# Recognition of a UPF0102 protein by an antibody Fv

This site on UPF0102 protein SAMN05421659_11636, from Bacillota, posed a problem of mixed chemistry. Nonpolar side chains, which favor burial, lay beside charged groups and exposed backbone, which need polar partners once water is displaced. An antibody Fv had to accommodate both.

Target sequence: MALNKRVIGAIWEQAAINYLKNIGYEILETNYRCRIGEIDIIAKDEEYFVFIEVKYRKTSFMGDPFDAINSKKQNTIRKTASYYLLCHNLGENTPCRFDAVGILGITITLIKDAF

Starting Fv: VH: QVQLQQPGAELVKPGASVKLSCKASGYNFTDSTMHWVKQRPGRGLEWIGRIIPLLGTTKYNEKFKSKATLTVDKPSSTAYMQLSSLTSEDSAVYYCARTLNGDGEEFAYWGQGTTLTVSS VL: QAVVTQESALTTSPGETVTLTCRSSTGAVTRANYANWVQEKPDHLFTGLIGGRLNRLPGVPARFSGSLIGDKAALTITGAQTEDEAIYFCALVISRLWVFGGGTKLTVL

Backbone model:
């Protein structure tokens, strides 16, 4: 039974959320969007606000899941994160971090402080 | 066990570039982060930057953004730092240091350092 | 430009307790600064002691402990030994970048 891309993406984003919760992250928001851009998952890890990009690949011949995080995407996520912090009245010195979650088949890899 | 091997010395001329190496062994190279640190006598330590071998992503101390370029070669488990437009201010001992990925990093393992001498 | 400040030198005796401190120019040191402590022994021999969660690293003697005291990070050596004579560096994450201190030369007489 084949699912469309949107449903498959939502399933794997939920798998990433479950993985992050299991390692102790507090999930604050999912699929945050504003005029600047979007962030897949916003979480807390102790003192840190963590902004998380999730990438999925079914098999390795579709490419490494991390290959898709280019510098333009990174900068958009950084700007979107700054807007999020501003909207929540969090100062410029708020500890924050950018993580990446790669999903290859059923294997989940977390890279903390990826960019 | 965990080892970070660096050449002991490099002698180079002003204006040239040099590529310093750090060969890692005793762990999975892509499971951690490689940092580079500069030490001059009496000046303490200066963090230059770091590279995440799995992603190839880097961060730099602003002071070193136009001076240093960090790369890796995953097949050989080797990290590199290229220093450009060398001057006498670049004469120092340069260390690679390994941390695990993520927050709360632990500077547990260090190379023995490469002494770079920039002299005409 | 953030500056991390440590005592330049301290002297202690075998068996004494000594505390080294690490201050940030940008404010109080908190757990979010991931304070690390690293030991340099003669001929550029660097060893990590305390990780960013104030944890003692594997293989590090129990006499070393990391903490936050007031607005500073601290390394305490309880029952100093002659082999503890070394230079001790702290490192803090400030504005998402690592900053090392100038180092403290500890003499054990």
């Amino acid at each position: 039974m084949a699912l469309n891309k949107r449903v498959i993406g939502a399933i794997w984003e939920q798998a990433a959320i479950n993985y992050l919760k299991n390692i102790g992250y507090e999930i604050l928001e999912t699929n945050y969007r504003c005029r600047i851009g979007e962030i897949d998952i916003i979480a807390k890890d102790e003192e840190y606000f963590v902004f998380i990009e999730v990438k999925y690949r079914k098999t390795s011949f579709m490419g490494d899941p991390f290959d898709a995080i280019n510098s333009k995407k990174q900068n958009t996520i950084r700007k979107t994160a700054s807007y999020y912090l501003l909207c929540h009245n969090l100062g410029e010195n708020t500890p924050c971090r950018f993580d990446a979650v790669g999903i290859l088949g059923i294997t989940i890899t977390l890279i903390k402080d990826a960019f | 066990q965990v080892q970070l091997q660096q050449p002991g010395a490099e002698l180079v001329k002003p204006g040239a570039s040099v590529k310093l190496s750090c060969k890692a062994s005793g762990y999975n190279f892509t499971d951690s982060t490689m940092h580079w640190v500069k030490q001059r006598p009496g000046r303490g330590l200066e963090w230059i930057g770091r590279i995440i071998p799995l992603l190839g992503t880097t961060k730099y101390n602003e002071k070193f953004k136009s001076k240093a370029t960090l790369t890796v070669d995953k097949p050989s488990s080797t990290a590199y730092m290229q220093l450009s437009s060398l001057t006498s201010e670049d004469s120092a001992v340069y260390y690679c240091a390994r941390t695990l990925n993520g927050d709360g990093e632990e500077f547990a393992y260090w190379g023995q350092g490469t002494t770079l001498t920039v002299s005409s | 430009q953030a500056v991390v400040t440590q005592e330049s030198a301290l002297t202690t005796s075998p068996g004494e307790t000594v505390t080294l401190t690490c201050r940030s120019s940008t404010g109080a040191v908190t757990r979010a600064n991931y304070a690390n402590w690293v030991q340099e022994k003669p001929d550029h021999l660097f060893t990590g002691l305390i990780g960013g969660r104030l944890n003692r690293l594997p293989g590090v003697p129990a006499r070393f402990s990391g903490s936050l005291i007031g607005d500073k990070a601290a390394l305490t050596i309880t029952g100093a030994q002659t082999e503890d004579e070394a230079i001790y560096f702290c490192a803090l994450v400030i504005s998402r970048l690592w900053v090392f201190g100038g180092g403290t030369k500890l003499t054990v007489l």

All structures and changes in binding were computed, and none was measured in the laboratory. Numbering is sequential along each chain. Antibody residues are marked VH or VL, and unmarked residues belong to the target. Each variant was built on and compared with the baseline, the best design up to that point.

1. VL A32V enlarged a CDR-L1 alanine that packed against Y48 and P95 and hydrogen-bonded to Y48 through its backbone. The mutation was predicted to be harmless but brought no gain, so the baseline stood. Valine kept the hydrogen bond and touched E47 instead of P95, apparently an even trade.

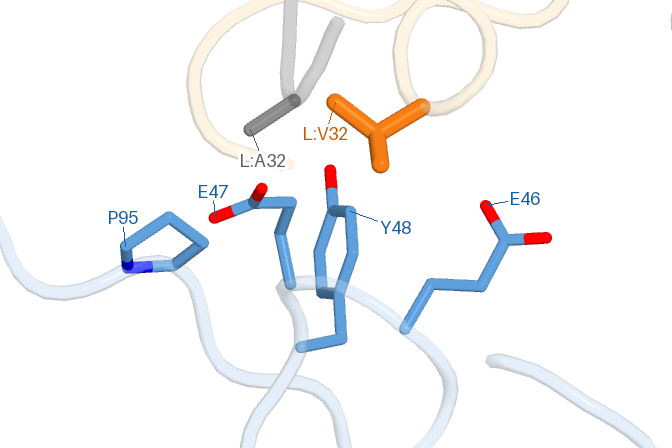
VL A32V near E46, E47, Y48 and P95, with the old side chain gray, the new one orange and target residues blue. The close-ups each come from a single predicted structure, whose polar contacts are dashed; the discussion ignores those that don't recur across predictions.

2. VH L55F and VL Y34R replaced a CDR-H2 leucine lying against F66, I111 and A114 and a CDR-L1 tyrosine resting on Y48. The variant ranked worse and was dropped. Phenylalanine reached K55 and A100 but left A114, and the pose shifted. The new arginine paired with D113 while VH R50 lost that salt bridge, suggesting competition, although neither mutation could be blamed alone.

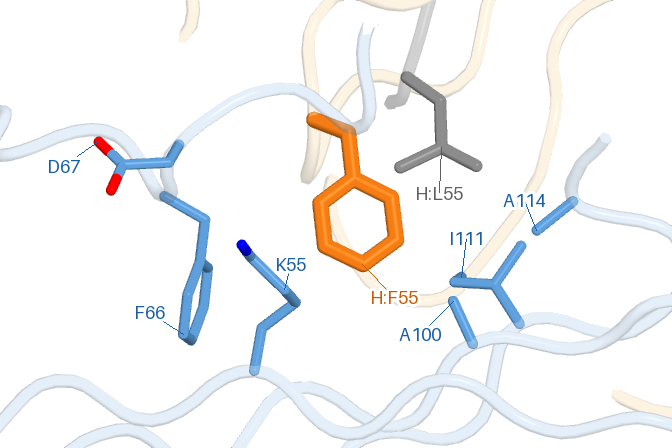
VH L55F with K55, F66, D67, A100, I111 and A114.

3. VH I52V and VH L54S shortened two CDR-H2 side chains, the first touching I111 and A114, the second F66 and I111. This was a better predicted binder and became the baseline. Valine retained A114, serine only grazed the surface, and VH L55 moved from I111 to I69. Together, the smaller residues may have let the loop settle more comfortably.

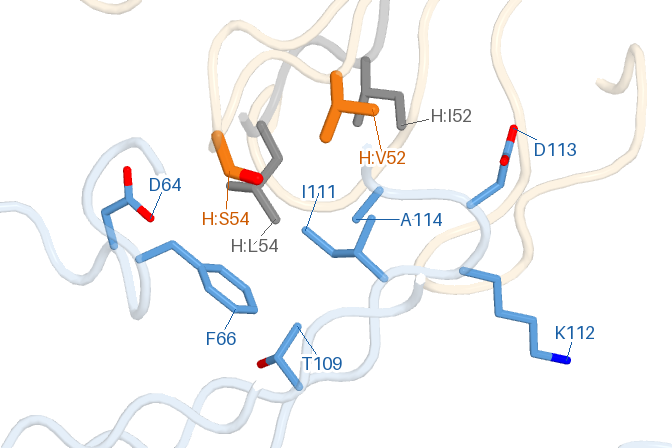
VH I52V and L54S with D64, F66, T109 and I111 through A114.

4. VH D103N neutralized a CDR-H3 aspartate that formed a salt bridge with K112. The ranking was essentially unchanged, and the mutation was not kept. Asparagine still lay against the lysine, so the charge pair seemed to offer little net benefit.

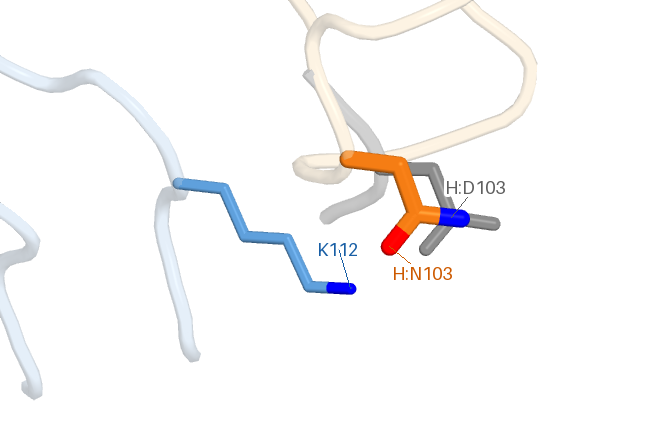
VH D103N beside K112.

5. VH K59R altered a CDR-H2 partner of D113, and VL V93E put an acid in place of a CDR-L3 valine that brushed Y48. The pair was predicted to be helpful and entered the baseline. Arginine preserved the bridge to D113. Glutamate, despite the like charge of D113 nearby, paired with K112 as VH D103 let go of it, and VH T30 gained a hydrogen bond to D64. Better charge pairing was a plausible cause, though the two contributions were not separated.

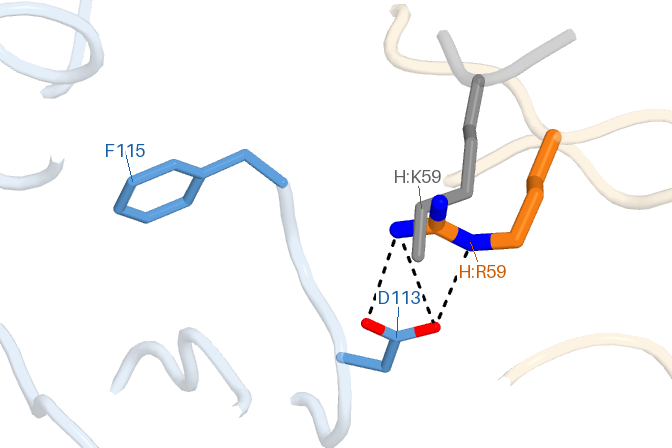
VH K59R with D113 and F115.

6. VH T33W enlarged a CDR-H1 threonine that scarcely reached I111, while VL Y34R removed a tyrosine now hydrogen-bonded to D45 and R97. The result was a far poorer predicted binder and was discarded. Tryptophan packed on I111 and arginine hydrogen-bonded to Y48, but the pose shifted and VH T30 lost D64. Added bulk, the missing tyrosine bonds or both could have been responsible.

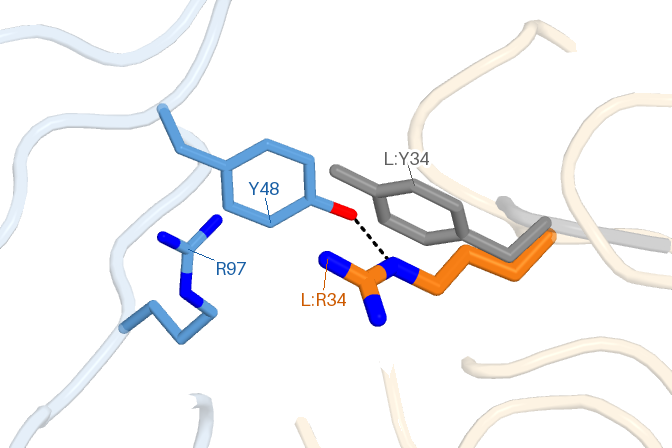
VL Y34R with Y48 and R97, the old binder laid onto the new pose.

7. VL A32V was applied to the current baseline, in which the alanine rested on E46 and E47. It ranked worse and was not adopted. Valine touched D45, E46 and Y48, and VH D103 lost contact with I23. A branched side chain tolerated earlier perhaps fitted less well now that the loop sat differently.

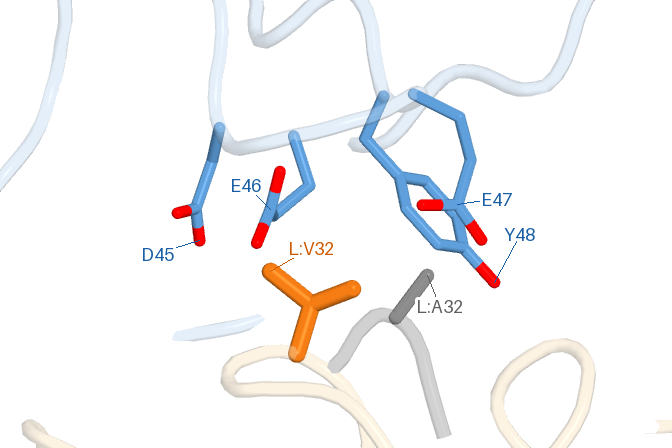
VL A32V with D45, E46, E47 and Y48.

8. VH D103N was also revisited, with the aspartate now lying against I23 and lacking its salt bridge. The variant ranked better and became the baseline. Asparagine made no lasting contact, but nearby VH N101 gained packing on L110 and I111 and a hydrogen bond to the L110 backbone. With no charge pair left to sacrifice, removing an acid from beside a nonpolar residue probably helped the loop seat itself.

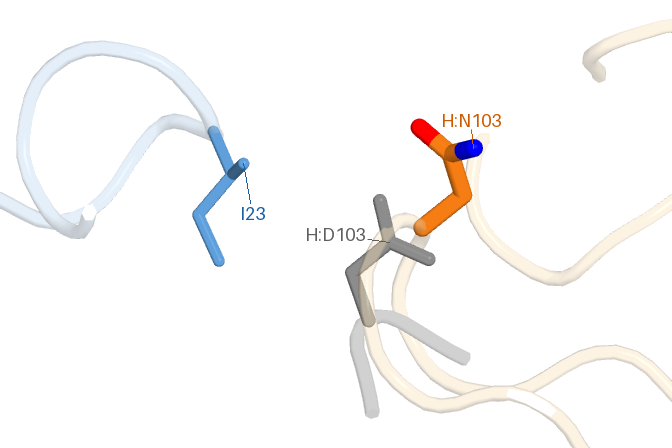
VH D103N near I23.

9. VH T33V exchanged hydroxyl for methyl in a side chain that only skimmed I111. It was predicted to be harmful and was set aside. Valine came no closer, and VH N101 lost its packing on L110, I111 and K112. Threonine may have supported CDR-H3 indirectly, since its own target contact did not explain the result.

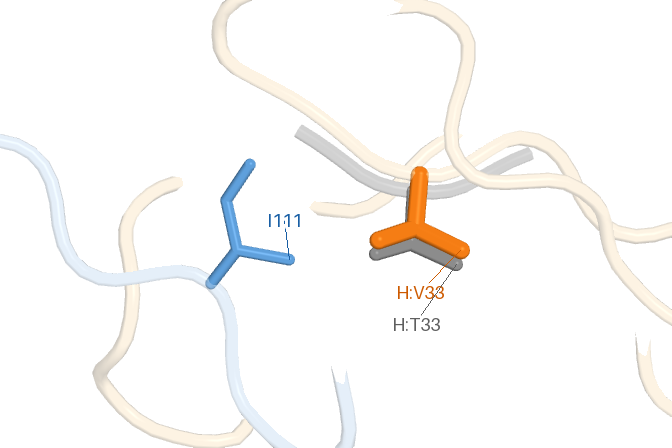
VH T33V beside I111.

10. VH T57A trimmed a CDR-H2 threonine that hydrogen-bonded to the A114 backbone and touched F115. A poorer predicted binder resulted, leaving the baseline in place. Alanine kept F115 but had no hydroxyl for the hydrogen bond, the likeliest cost. VH N101 also slipped from L110 and I111.

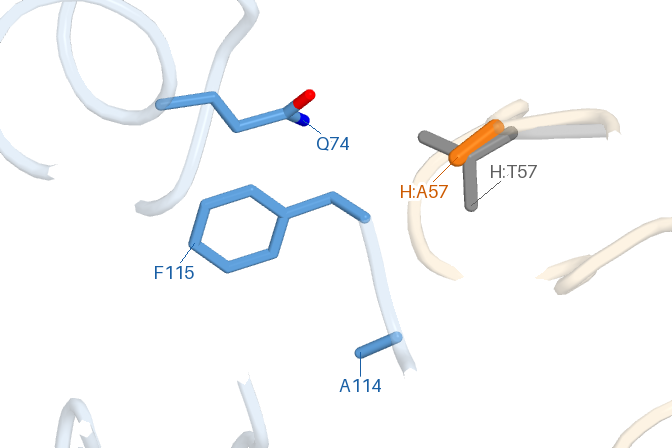
VH T57A with Q74, A114 and F115.

11. VH V52K and VH S54K introduced lysines where valine touched I111 and A114 and serine touched F66. The variant ranked far worse and was rejected. The Fv adopted a different pose, with VH K52 bridging to E46 and E47 and VH K54 against E47. The nonpolar patch presumably could not accommodate both long, charged side chains.

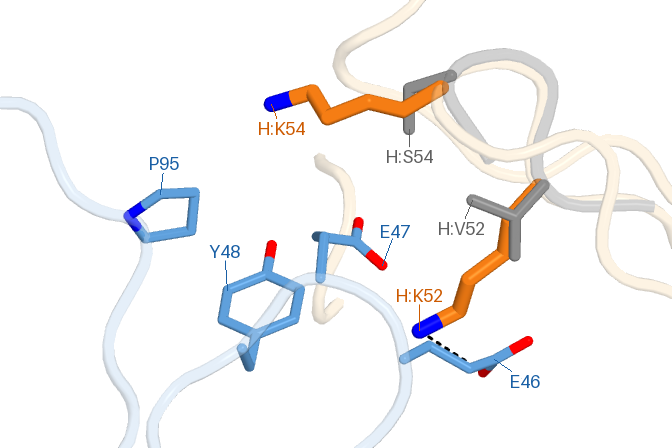
VH V52K and S54K with E46, E47, Y48 and P95, the old binder laid onto the new pose.

12. VL Y34K replaced the tyrosine that hydrogen-bonded to D45 and R97 and packed against D45, E46, Y48 and K112. Predicted to be very harmful, it was not retained. Lysine kept only Y48, and the pose shifted, as in both variants with arginine here. A flexible cation seemed unable to stand in for the flat ring and its hydroxyl.

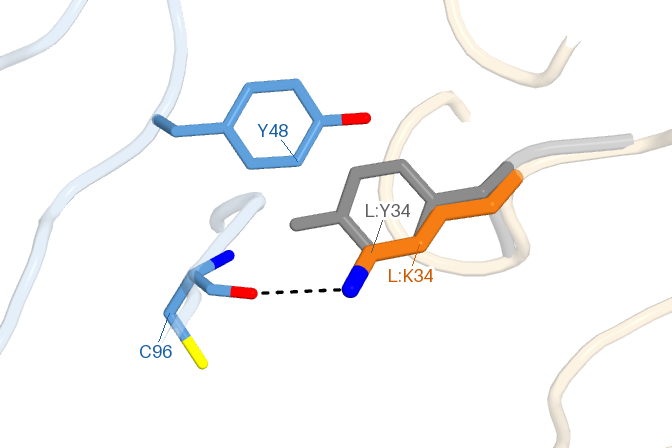
VL Y34K with Y48 and C96, the old binder laid onto the new pose.

13. VL E93R reversed the charge of the glutamate that paired with K112 and lay close to D113. This far poorer predicted binder was dropped. Arginine hydrogen-bonded to Y48 and bridged to D113, but the K112 pairing vanished and VH R50 lost its own bridge to D113. An extra cation probably just competed for an acid already served.

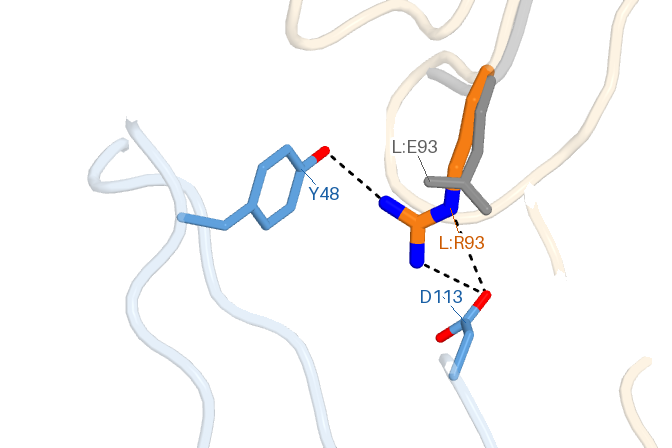
VL E93R with Y48 and D113, the old binder laid onto the new pose.

14. VH G102N added a side chain to a CDR-H3 glycine that lightly touched Y19 and I23. It ranked far worse, and glycine stayed. Asparagine packed on I111 and formed a backbone-to-backbone hydrogen bond with K112, but VH T30, D31 and V52 lost contacts with D64, T109 and A114, respectively. The loop may have needed glycine's small size or conformational freedom.

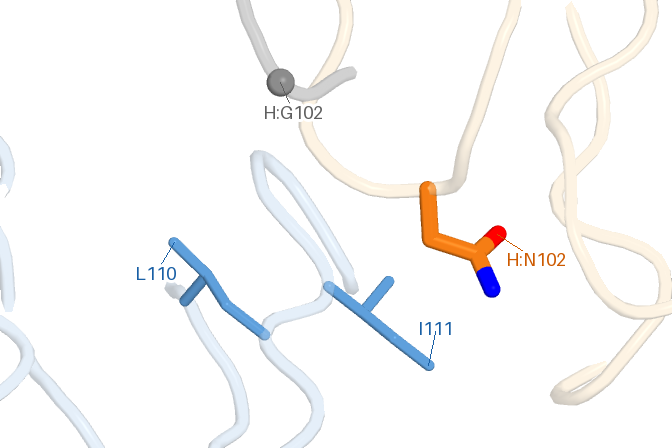
VH G102N with L110 and I111, the old binder laid onto the new pose.

15. VL E93W substituted an aromatic ring for the acidic partner of K112. The mutation was predicted to be harmful and was not carried forward. Tryptophan packed against Y48, R97 and D113, while VH N101 lost its packing along the target. Extra surface contact apparently did not repay the lost salt bridge.

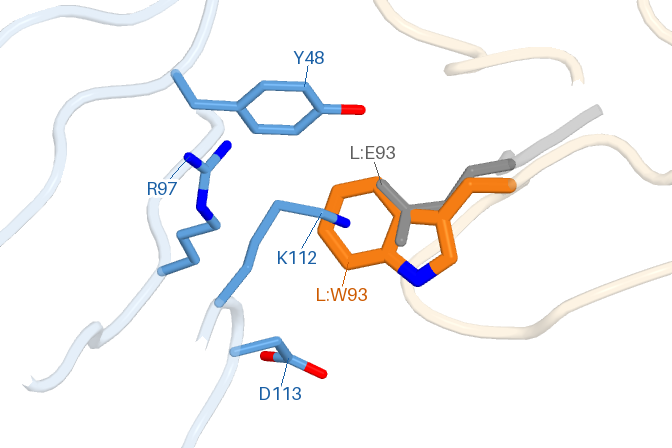
VL E93W with Y48, R97, K112 and D113.

16. VH L55R placed a charge where leucine nestled among F66, I69 and A114. The variant was a much poorer predicted binder, so the baseline held. Arginine bridged to E53 and touched A114 and F115, but abandoned F66 and I69. A compact nonpolar side chain appeared to suit this patch better.

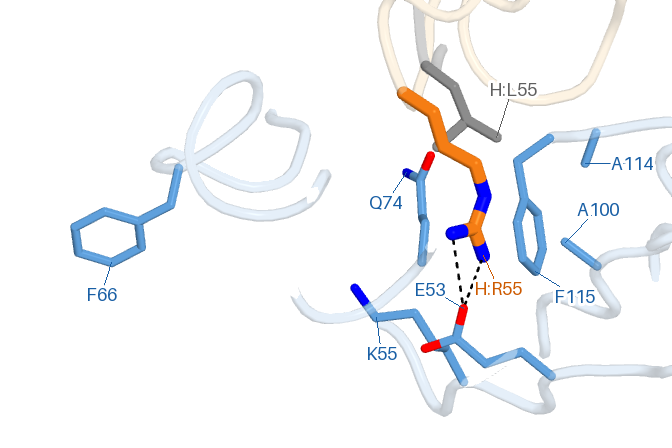
VH L55R with E53, K55, F66, Q74, A100, A114 and F115.

17. VH L100D and VH E105I changed two CDR-H3 residues, a leucine with no persistent target contact and a glutamate paired with K112. The variant ranked far worse and was discarded. Neither new residue held on to the target, and VH N101 lost its packing on L110. The missing salt bridge was a likely cost, but the aspartate could also have disturbed the loop.

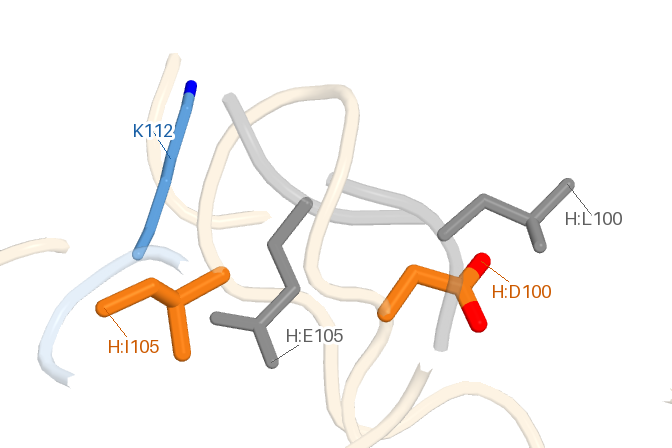
VH E105I and L100D near K112.

The best design was variant 8, carrying VH I52V, L54S, K59R and D103N with VL V93E. It was a far better predicted binder than the starting Fv, and its interface was modelled with confidence.

Final Fv: VH: QVQLQQPGAELVKPGASVKLSCKASGYNFTDSTMHWVKQRPGRGLEWIGRIVPSLGTTRYNEKFKSKATLTVDKPSSTAYMQLSSLTSEDSAVYYCARTLNGNGEEFAYWGQGTTLTVSS VL: QAVVTQESALTTSPGETVTLTCRSSTGAVTRANYANWVQEKPDHLFTGLIGGRLNRLPGVPARFSGSLIGDKAALTITGAQTEDEAIYFCALEISRLWVFGGGTKLTVL

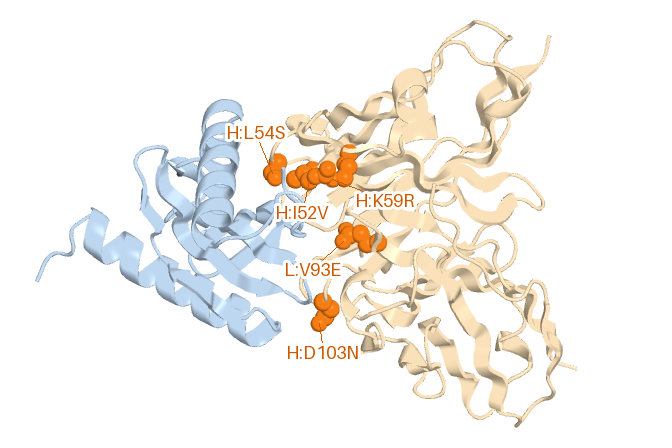
The final complex, with the target pale blue, the Fv pale orange and side chains that differ from the start as orange spheres.

Overall, the predictions favored modest side chains over the nonpolar patch of F66, I69, I111 and A114: valine and leucine at VH 52 and 55, with serine at VH 54. The neighboring backbone called for hydrogen-bonding partners, with VH T57 meeting A114 and VH N101 meeting L110 and K112. The adjacent charges were each matched, K112 by VL E93 and VH E105, and D113 by VH R50, VH R59 and VL R96. Tyrosine at VL 34 linked D45 and R97, while VL R53 paired with D45 and E46.

The predictions also favored alanine at VL 32, threonine at VH 33, glycine at VH 102 and, once K112 had other partners, neutral asparagine at VH 103. They disfavored long cations on the nonpolar patch or at VL 34 and 93, and new contacts gained at the expense of established ones.